# Designing a minibinder against a bacterial DUF4240 domain-containing protein

Target sequence: MDNGSFWKLIDTSRQAAEGDPEQQLKELESLLDELSVDELVDFQTIFVSYFRASYTWPLWGAAYVIGGGCSDDGFDYFRGWLISRGEKVFNSALADPDTLASVIEESDEEVDCQVEGWQSVGVDAWRRKTGLDYSAFPSKPSGIQSDGPAGDEWSEEDLDRLYPRLCKRFS

Starting binder: MREYVKELRALRREFFRDKNPSRRELLAMLEAVRKLMKELPKSSPAGKAAQRLERDIERALRRA

The two are predicted to dock like this:
């Protein structure tokens, strides 16, 4: 499976869930159960590459503004949500996280941009198909997460300047 | 509901701004988030966000 096929699965799951990220994860699980063992390994490998590529201080600052704070675990959940939005949203946010102001619907309610379960979805499907423990997963050390996020660390006093559109909505 | 979301966001901001909170401060924040959790539907976005904040505060307490 290539990157194009990866994003098609993400898009299919999002459409089936009518955009709801938690339901989307369930729809994706069903799609993944139809894949071969080799396709599941490819899916998880590609997911990890995007998950690591989004481990950046600029994206964490956006997650912090949207959520009114964001822990390490919260940022993991945010990056899963970000991948779930599709390739165009992912690439736009990676280049300029303030563009997420256009993606998130305006609402007086809490925004659900931290969704658990995305990080393991491919390995979980692989385990269901093979019956093997996660330790048997043919992992590569590609994208081993460093000690810290890429890019320039922000401070709270800079957020209005760095994220003017998001701060206008979530201040 | 909007007032509870504002309270949750204020409490969350307080928690993340204080880089070295005391145990007493953490226990007060924990009590506050648990009161919000009683008012928020568990499956709502705000209810889930409150549960995540509770876990973050509990982790900080284990280190205090």
């Amino acid at each position: 499976m290539d990157n194009g096929s990866f994003w098609k699965l993400i898009d299919t799951s999002r459409q089936a869930a009518e955009g709801d990220p938690e339901q989307q994860l369930k729809e994706l699980e069903s799609l993944l159960d139809e894949l071969s063992v080799d396709e599941l390994v490819d899916f998880q490998t590609i997911f990890v590459s995007y998950f690591r590529a989004s481990y950046t201080w600029p994206l964490w600052g956006a997650a912090y503004v949207i959520g009114g704070g964001c822990s390490d675990d919260g940022f993991d959940y945010f990056r899963g949500w970000l991948i779930s939005r599709g390739e165009k949203v992912f690439n736009s946010a990676l280049a300029d996280p303030d563009t997420l102001a256009s993606v998130i619907e305006e609402s007086d309610e809490e925004v659900d941009c931290q969704v658990e379960g995305w990080q393991s979805v491919g390995v979980d499907a692989w385990r269901r198909k093979t019956g093997l423990d996660y330790s048997a997963f043919p992992s590569k050390p590609s994208g081993i997460q460093s000690d810290g996020p890429a890019g320039d660390e922000w401070s709270e006093e800079d957020l209005d300047r760095l994220y003017p559109r998001l701060c206008k909505r979530f201040s | 509901m909007r007032e509870y979301v504002k309270e949750l966001r204020a409490l969350r901001r307080e928690f993340f701004r204080d880089k070295n909170p005391s145990r007493r401060e953490l226990l007060a924040m924990l009590e506050a988030v648990r009161k919000l959790m009683k008012e928020l539907p568990k499956s709502s976005p705000a209810g889930k966000a409150a549960q995540r904040l509770e876990r973050d505060i509990e982790r900080a307490l284990r280190r205090a």

All structures and outcomes here are computed predictions, and none has been checked by experiment.

## Trial 1

Problem: The claim is that changing Arg12 to Glu, Arg13 to Lys and Asp56 to Ser in the starting binder improves predicted binding. Agree or disagree?

Solution: Disagree; predicted binding is far worse, and no reliable pose emerges. Originally, Arg12 in helix 1 hydrogen-bonds to the backbone of target Gly67, Arg13 grazes target Gly68, and Asp56 in helix 3 hydrogen-bonds to target Ser71. Glutamate cannot donate arginine's hydrogen bond, but any of the substitutions could be responsible. The starting design remains the current lead.

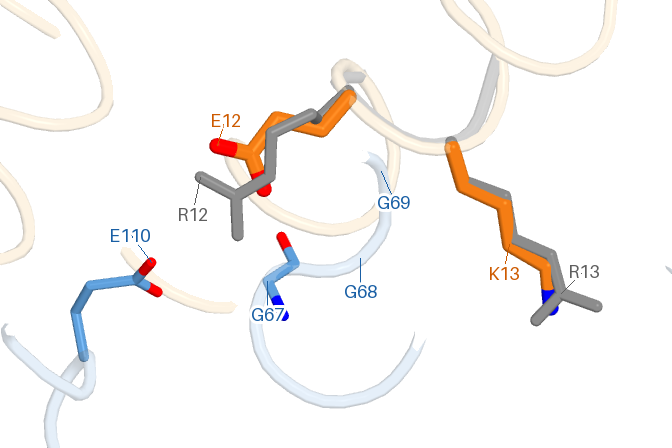
Arg12 to Glu and Arg13 to Lys, overlaid on the earlier pose near target Gly67, Gly68 and Gly69, with old side chains gray, new ones orange and target residues blue. Only one of the repeated predictions is pictured each time, with dashes for its possible hydrogen bonds; the text follows the consensus of the predictions, so the two can differ.

## Trial 2

Problem: Is Arg17 to Gln a predicted improvement over the current lead?

Solution: No, it is a step backward and is dropped. Both side chains, on helix 1, only brush target Glu156. Losing a longer-range attraction to that acid may matter, but the direct contacts do not explain the result.

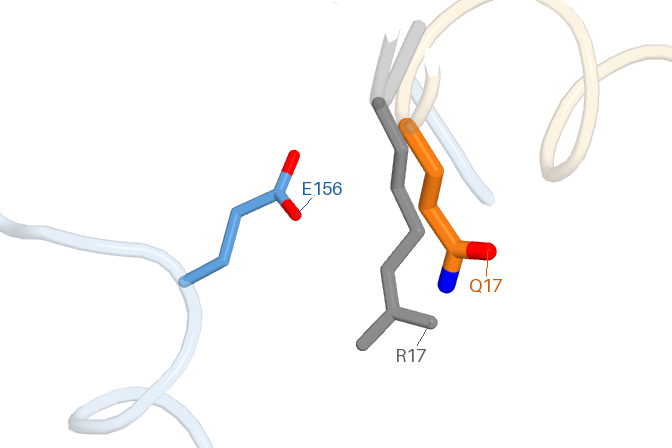
Arg17 to Gln beside target Glu156.

## Trial 3

Problem: Is there any predicted binding penalty from Phe16 to Asn?

Solution: Yes, a large one, so phenylalanine stays. Its ring extends from helix 1 to lie against target Tyr64, Gly69, Cys70 and Ser71, whereas the variant cannot be placed with confidence. Small, polar asparagine probably cannot cover this patch as a broad, nonpolar ring does.

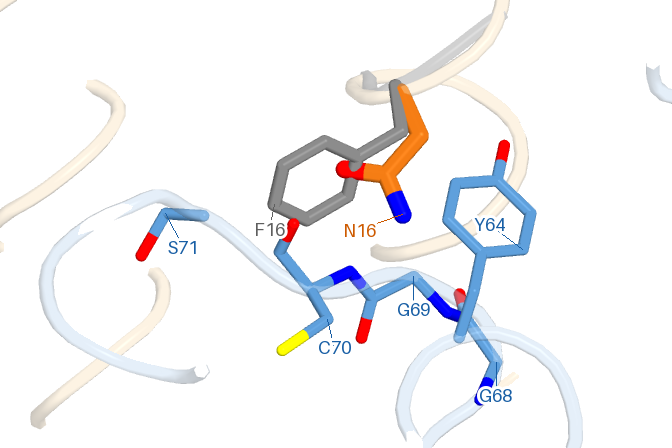
Phe16 to Asn, overlaid on the earlier pose near target Tyr64, Gly69, Cys70 and Ser71.

## Trial 4

Problem: Going by predicted binding, would you regret ordering Phe16 to Met?

Solution: Probably; modelled binding gets worse, and the current lead stands. Methionine reaches the same target residues, but its flexible chain may fit them less snugly than a flat ring. Binder Arg9 also loses hydrogen bonds to the target backbone at Val65 and Phe170 and gains one at Glu109, while binder Arg52 gains one at target Val111.

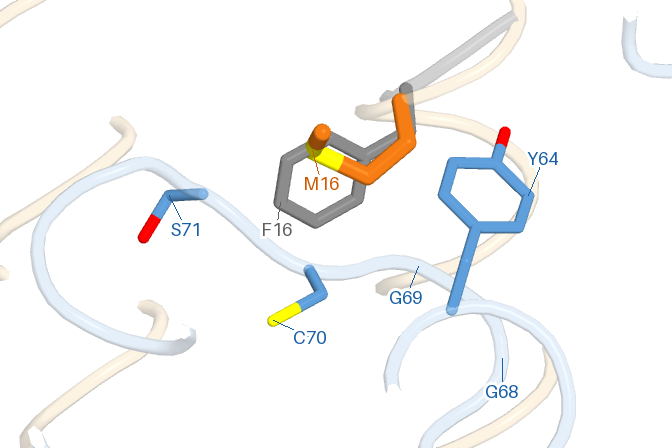
Phe16 to Met beside target Tyr64, Gly69, Cys70 and Ser71.

## Trial 5

Problem: Agree or disagree that the Arg2 to Met variant is predicted to bind better than the current lead?

Solution: Disagree; it is predicted to bind worse and is set aside. Neither residue at this helix 1 position keeps in contact with the target, and binder Arg52 even gains a salt bridge to target Asp112. The contacts leave the decline unexplained.

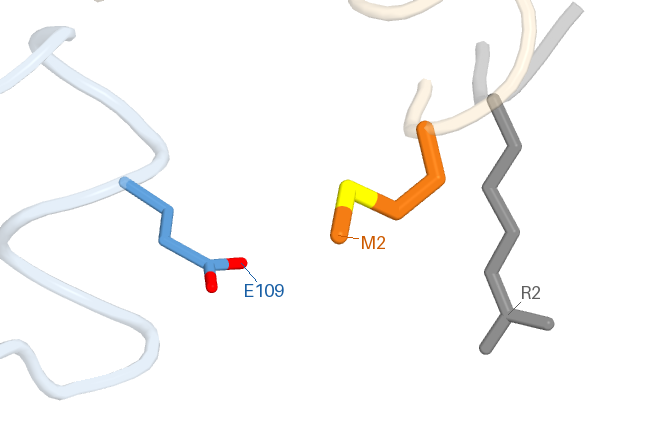
Arg2 to Met near target Glu109, with the old binder overlaid on the new pose.

## Trial 6

Problem: Does Arg13 to Asn improve on the current lead's predicted binding?

Solution: No, it is a long step backward and is not kept. Arg13 in helix 1 only skims target Gly68, yet the variant has no dependable pose. So light a contact does not account for so large a loss.

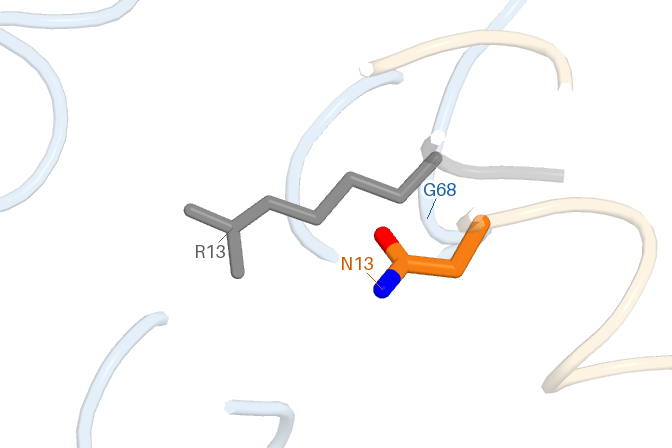
Arg13 to Asn beside target Gly68.

## Trial 7

Problem: Does Ala49 to Ile carry any computed binding penalty?

Solution: None; it is a bonus, and this variant becomes the current lead. Alanine on helix 3 makes no lasting contact, while isoleucine rests against Val111 and Asp112 in a target loop. The larger, branched side chain plausibly fills space that alanine leaves empty. Meanwhile, binder Arg52 gains a salt bridge to target Glu116, and binder Pro45 loses touch with target Glu110.

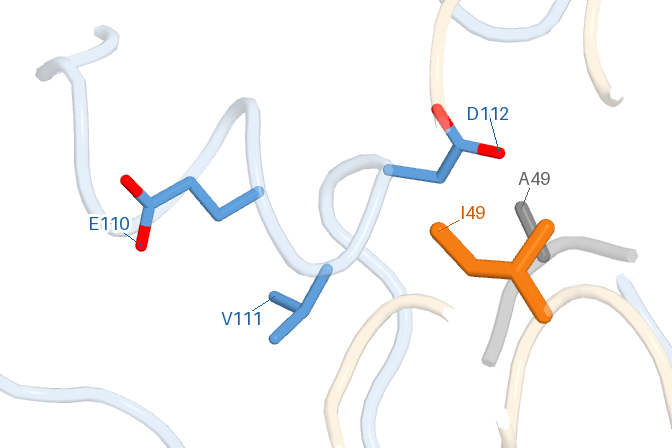
Ala49 to Ile beside target Glu110, Val111 and Asp112.

## Trial 8

Problem: Would you expect to regret ordering Arg9 to Met together with Arg55 to Met?

Solution: Probably; predicted binding gets far worse, with no trustworthy pose, so both arginines stay. In the current lead, Arg9 on helix 1 hydrogen-bonds to the backbone of target Val65 and Ile66, and Arg55 on helix 3 forms a salt bridge with target Glu116. Methionine can replace neither interaction, although the cost of each substitution cannot be separated.

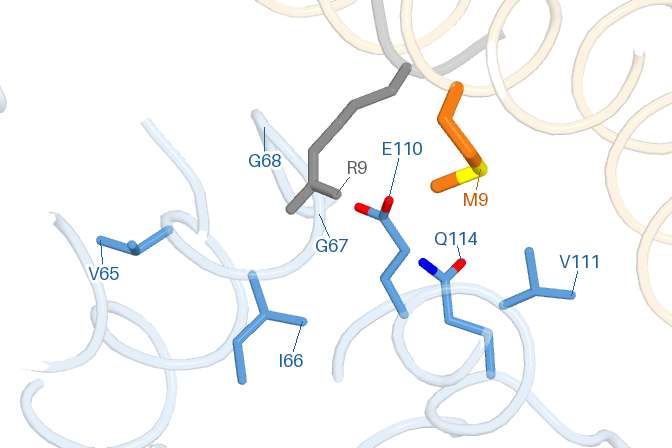
Arg9 to Met near target Val65, Ile66, Gly67 and Gly68.

## Trial 9

Problem: Suppose someone claims that Arg12 to Phe plus Arg52 to Leu makes a better predicted binder. Do you agree?

Solution: Disagree; it is predicted to bind far worse, in a different pose, and is discarded. Binder Arg12 had a hydrogen bond to the backbone of target Gly67 and a salt bridge to target Asp112. Phenylalanine instead settles on the target's Tyr64, Gly69, Cys70 and Ser71, the patch that binder Phe16 occupies in the current lead.

On helix 3, Leu52 touches target Asp73 and Tyr77 but lacks arginine's hydrogen bond to target Gln114 and salt bridge to Glu116. Removing polar links from both helices may be what lets the binder shift.

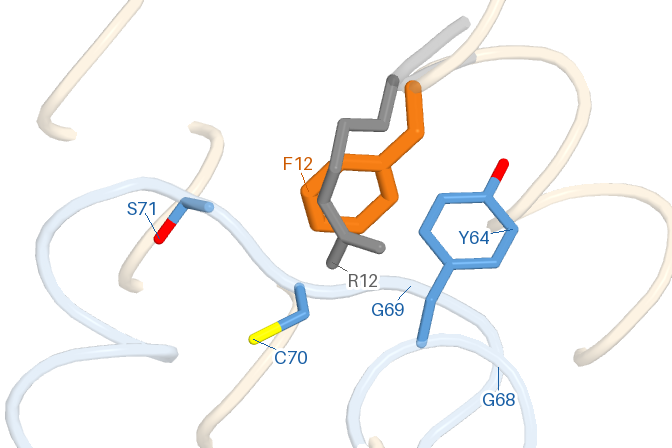
Arg12 to Phe near target Tyr64, Gly69, Cys70 and Ser71, with the old binder overlaid on the new pose.

## Trial 10

Problem: Is Phe16 to His an improvement in modelled binding?

Solution: No, it is a major setback, and the current lead holds. Histidine still meets target Gly69, Cys70 and Ser71 but loses Tyr64, and binder Arg52 loses its salt bridge to target Glu116. A ring alone seems insufficient, perhaps because this one is smaller and more polar.

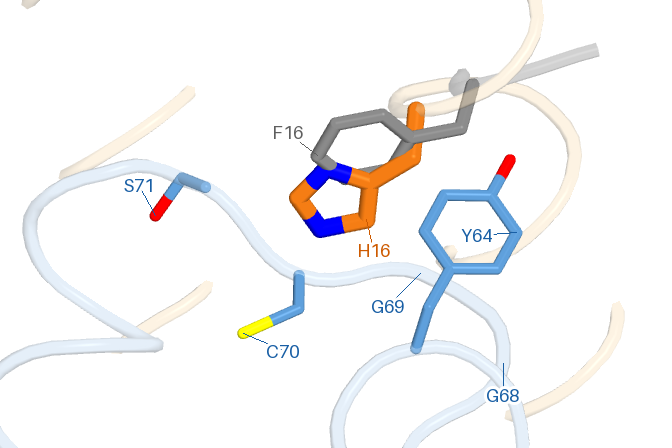
Phe16 to His beside target Tyr64, Gly69, Cys70 and Ser71.

## Trial 11

Problem: Should you expect a binding penalty from Val5 to Glu?

Solution: Yes, a heavy one is predicted, so valine is retained. Val5 on helix 1 sits just within reach of target Glu109 and Glu110, and the variant finds no convincing pose. Placing another negative charge beside those acids probably causes repulsion.

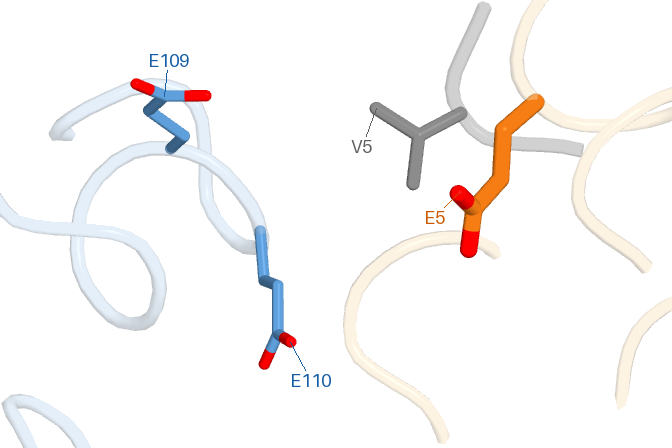
Val5 to Glu near target Glu109 and Glu110.

## Trial 12

Problem: Is a variant combining Lys6 to Arg, Arg12 to Lys and Arg13 to Gln an order you would regret?

Solution: No, it improves predicted binding, and all three helix 1 substitutions enter the current lead. Position 6 has no stable target contact before or after. Lys12 preserves the hydrogen bond to the backbone of target Gly67 and the salt bridge to Asp112, as suits another positive hydrogen-bond donor. Gln13 still leans on target Gly68, though without the earlier bond between their backbones. These contacts offer no clear cause for the gain, and no single substitution can take the credit.

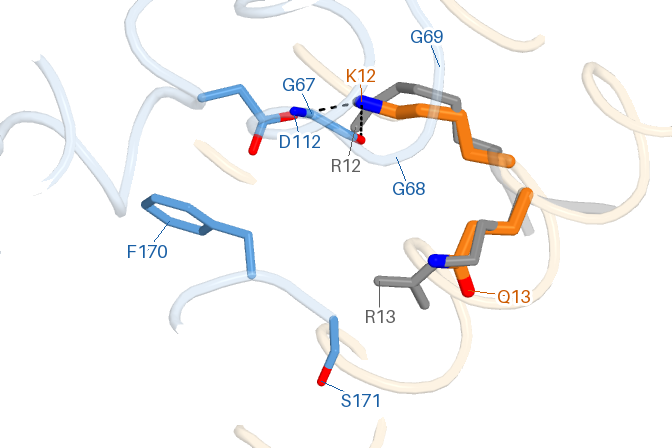
Arg12 to Lys and Arg13 to Gln near target Gly67, Gly68 and Asp112.

## Trial 13

Problem: The claim is that Lys48 to Arg beats the current lead in predicted binding. Agree or disagree?

Solution: Disagree; computed binding is worse, so lysine stays. Either residue on helix 3 forms a salt bridge with target Glu22, so the contacts do not reveal why lysine fares better.

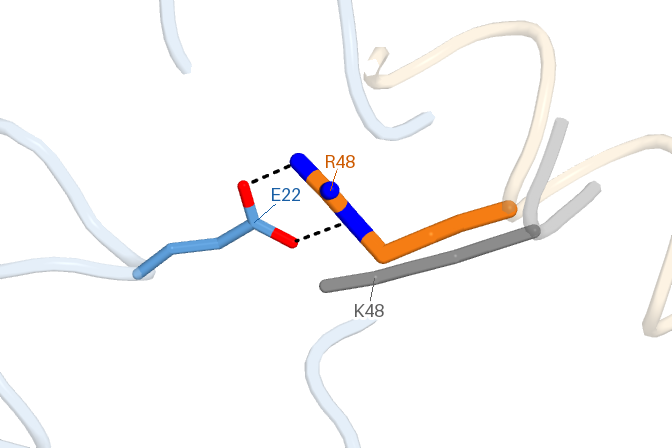
Lys48 to Arg beside target Glu22.

## Trial 14

Problem: Do Lys12 to Glu, Pro45 to Ile and Lys48 to Phe together improve predicted binding?

Solution: No, they are a large step backward, leave the pose uncertain and are dropped. In the current lead, Lys12 pairs with target Asp112, Lys48 pairs with target Glu22, and Pro45 on helix 3 touches target Val111. Reversing one positive charge and removing another probably suits this acidic surface poorly, though the individual effects are unknown.

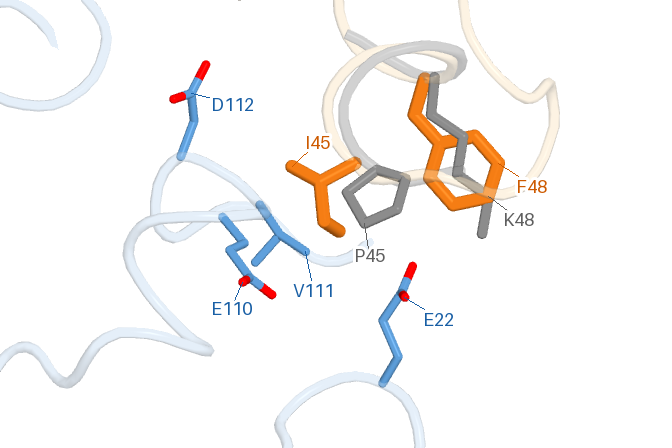
Pro45 to Ile and Lys48 to Phe, overlaid on the earlier pose near target Glu22, Glu110, Val111 and Asp112.

## Trial 15

Problem: Is any binding penalty predicted for Gln13 to Leu with Phe16 to Tyr?

Solution: Yes, a severe one, and neither is kept. Leu13 contacts target Gly68 as glutamine does, but Tyr16 retains only target Gly69 and Ser71, losing Tyr64 and Cys70. Binder Lys12 also loses its salt bridge, and binder Pro45 and Ile49 part from target Val111, despite new packing at target Glu110 and Glu22. Tyrosine's hydroxyl may unseat the ring, but leucine could contribute too.

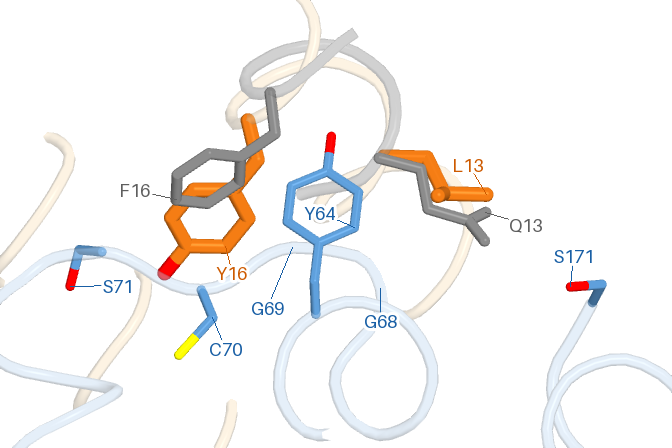
Phe16 to Tyr and Gln13 to Leu near target Tyr64, Gly68, Gly69, Cys70 and Ser71.

## Trial 16

Problem: Would ordering Arg9 to Ser be cause for regret?

Solution: Probably; expected binding gets far worse, with no credible pose, so arginine remains. Binder Arg9 hydrogen-bonds to the backbone of target Val65, Ile66 and Phe170. Serine likely lacks both the reach and the multiple donors needed to span those carbonyls.

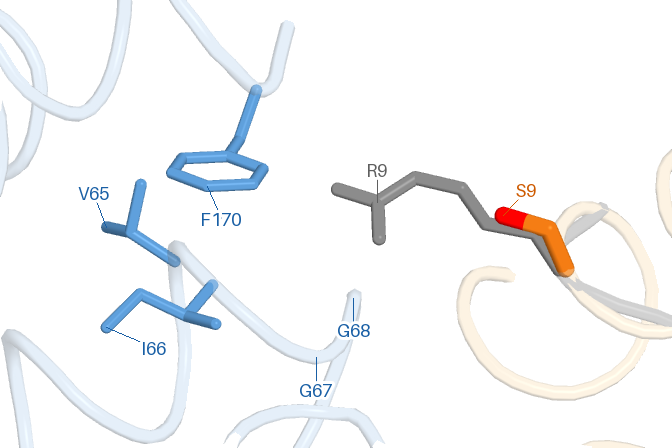
Arg9 to Ser, overlaid on the earlier pose near target Val65, Ile66 and Phe170.

## Trial 17

Problem: Agree or disagree that Arg9 to Val with Pro45 to Tyr gives a better predicted binder?

Solution: Disagree; modelled binding is far worse, the placement is unreliable, and the current lead is unchanged. Valine's side chain cannot make Arg9's hydrogen bonds to the target backbone, which fits the loss seen with serine. Replacing proline with bulky tyrosine beside target Val111 may also matter.

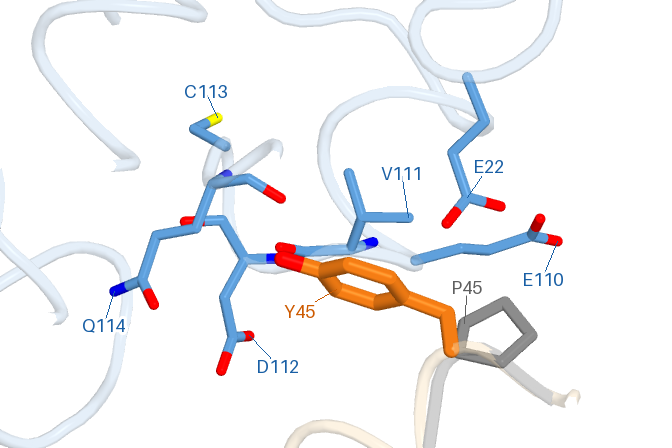
Pro45 to Tyr, overlaid on the earlier pose near target Glu110, Val111 and Asp112.

## Trial 18

Problem: Do Pro45 to Lys and Arg59 to Lys bring any predicted binding penalty?

Solution: None; they bring a bonus, and both helix 3 substitutions join the current lead. Lys45 only grazes target Glu110 and Val111, where proline sat against Val111, and Lys59 keeps the salt bridge to target Asp73. Elsewhere, binder Val5 now packs against target Glu110, while binder Lys19, in a loop, and Arg52 gain salt bridges to target Glu156 and Asp112, respectively. These indirect gains may explain the improvement, which belongs to the pair.

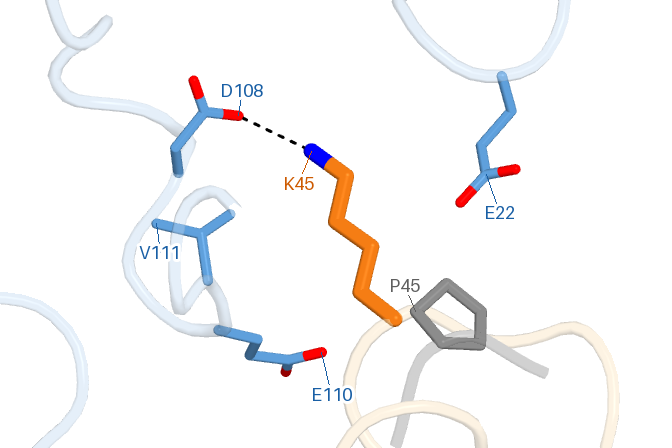
Pro45 to Lys near target Glu22, Asp108, Glu110 and Val111.

## What this target wants from a binder

The best design carries Lys6 to Arg, Arg12 to Lys, Arg13 to Gln, Pro45 to Lys, Ala49 to Ile and Arg59 to Lys. It is predicted to bind far better than the start, with a confidently modelled interface.

Final binder: MREYVRELRALKQEFFRDKNPSRRELLAMLEAVRKLMKELPKSSKAGKIAQRLERDIEKALRRA

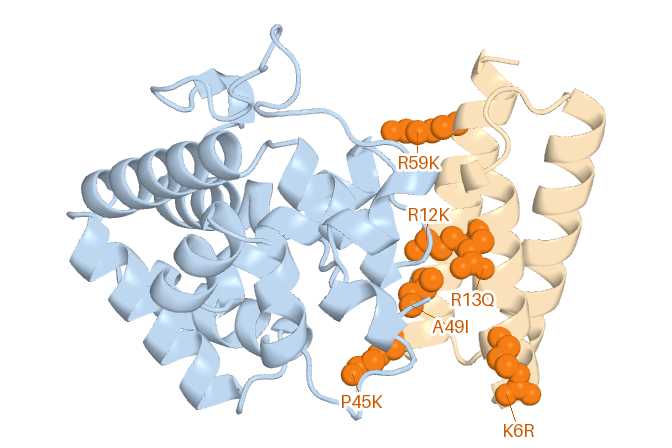
The final complex, with the target pale blue, the binder pale orange and side chains that differ from the start as orange spheres.

On binder helix 1, the predictions favor arginine at position 9 and a positive donor such as lysine at 12, both bonding to the target backbone. At position 16 they favor phenylalanine, covering target Tyr64 and the neighboring loop, over every alternative tried.

On helix 3, they favor isoleucine over alanine at position 49, against target Val111 and Asp112. Around it, positive side chains meet target acids: binder Lys48 pairs with Glu22, Arg52 with Asp112 and Glu116, Arg55 with Glu116, and Lys59 with Asp73. Binder Lys19 adds a bridge to target Glu156, and binder Asp56 hydrogen-bonds to target Ser71, although it lies near the like charge of target Asp73.

The predictions argue against an acid at binder position 5 and, from combined substitutions only, against an acid at 12 or nonpolar replacements for the salt-bridging residues. They also counsel care with changes that look harmless, since Arg2 to Met, Arg13 to Asn, Arg17 to Gln and Lys48 to Arg all weaken computed binding.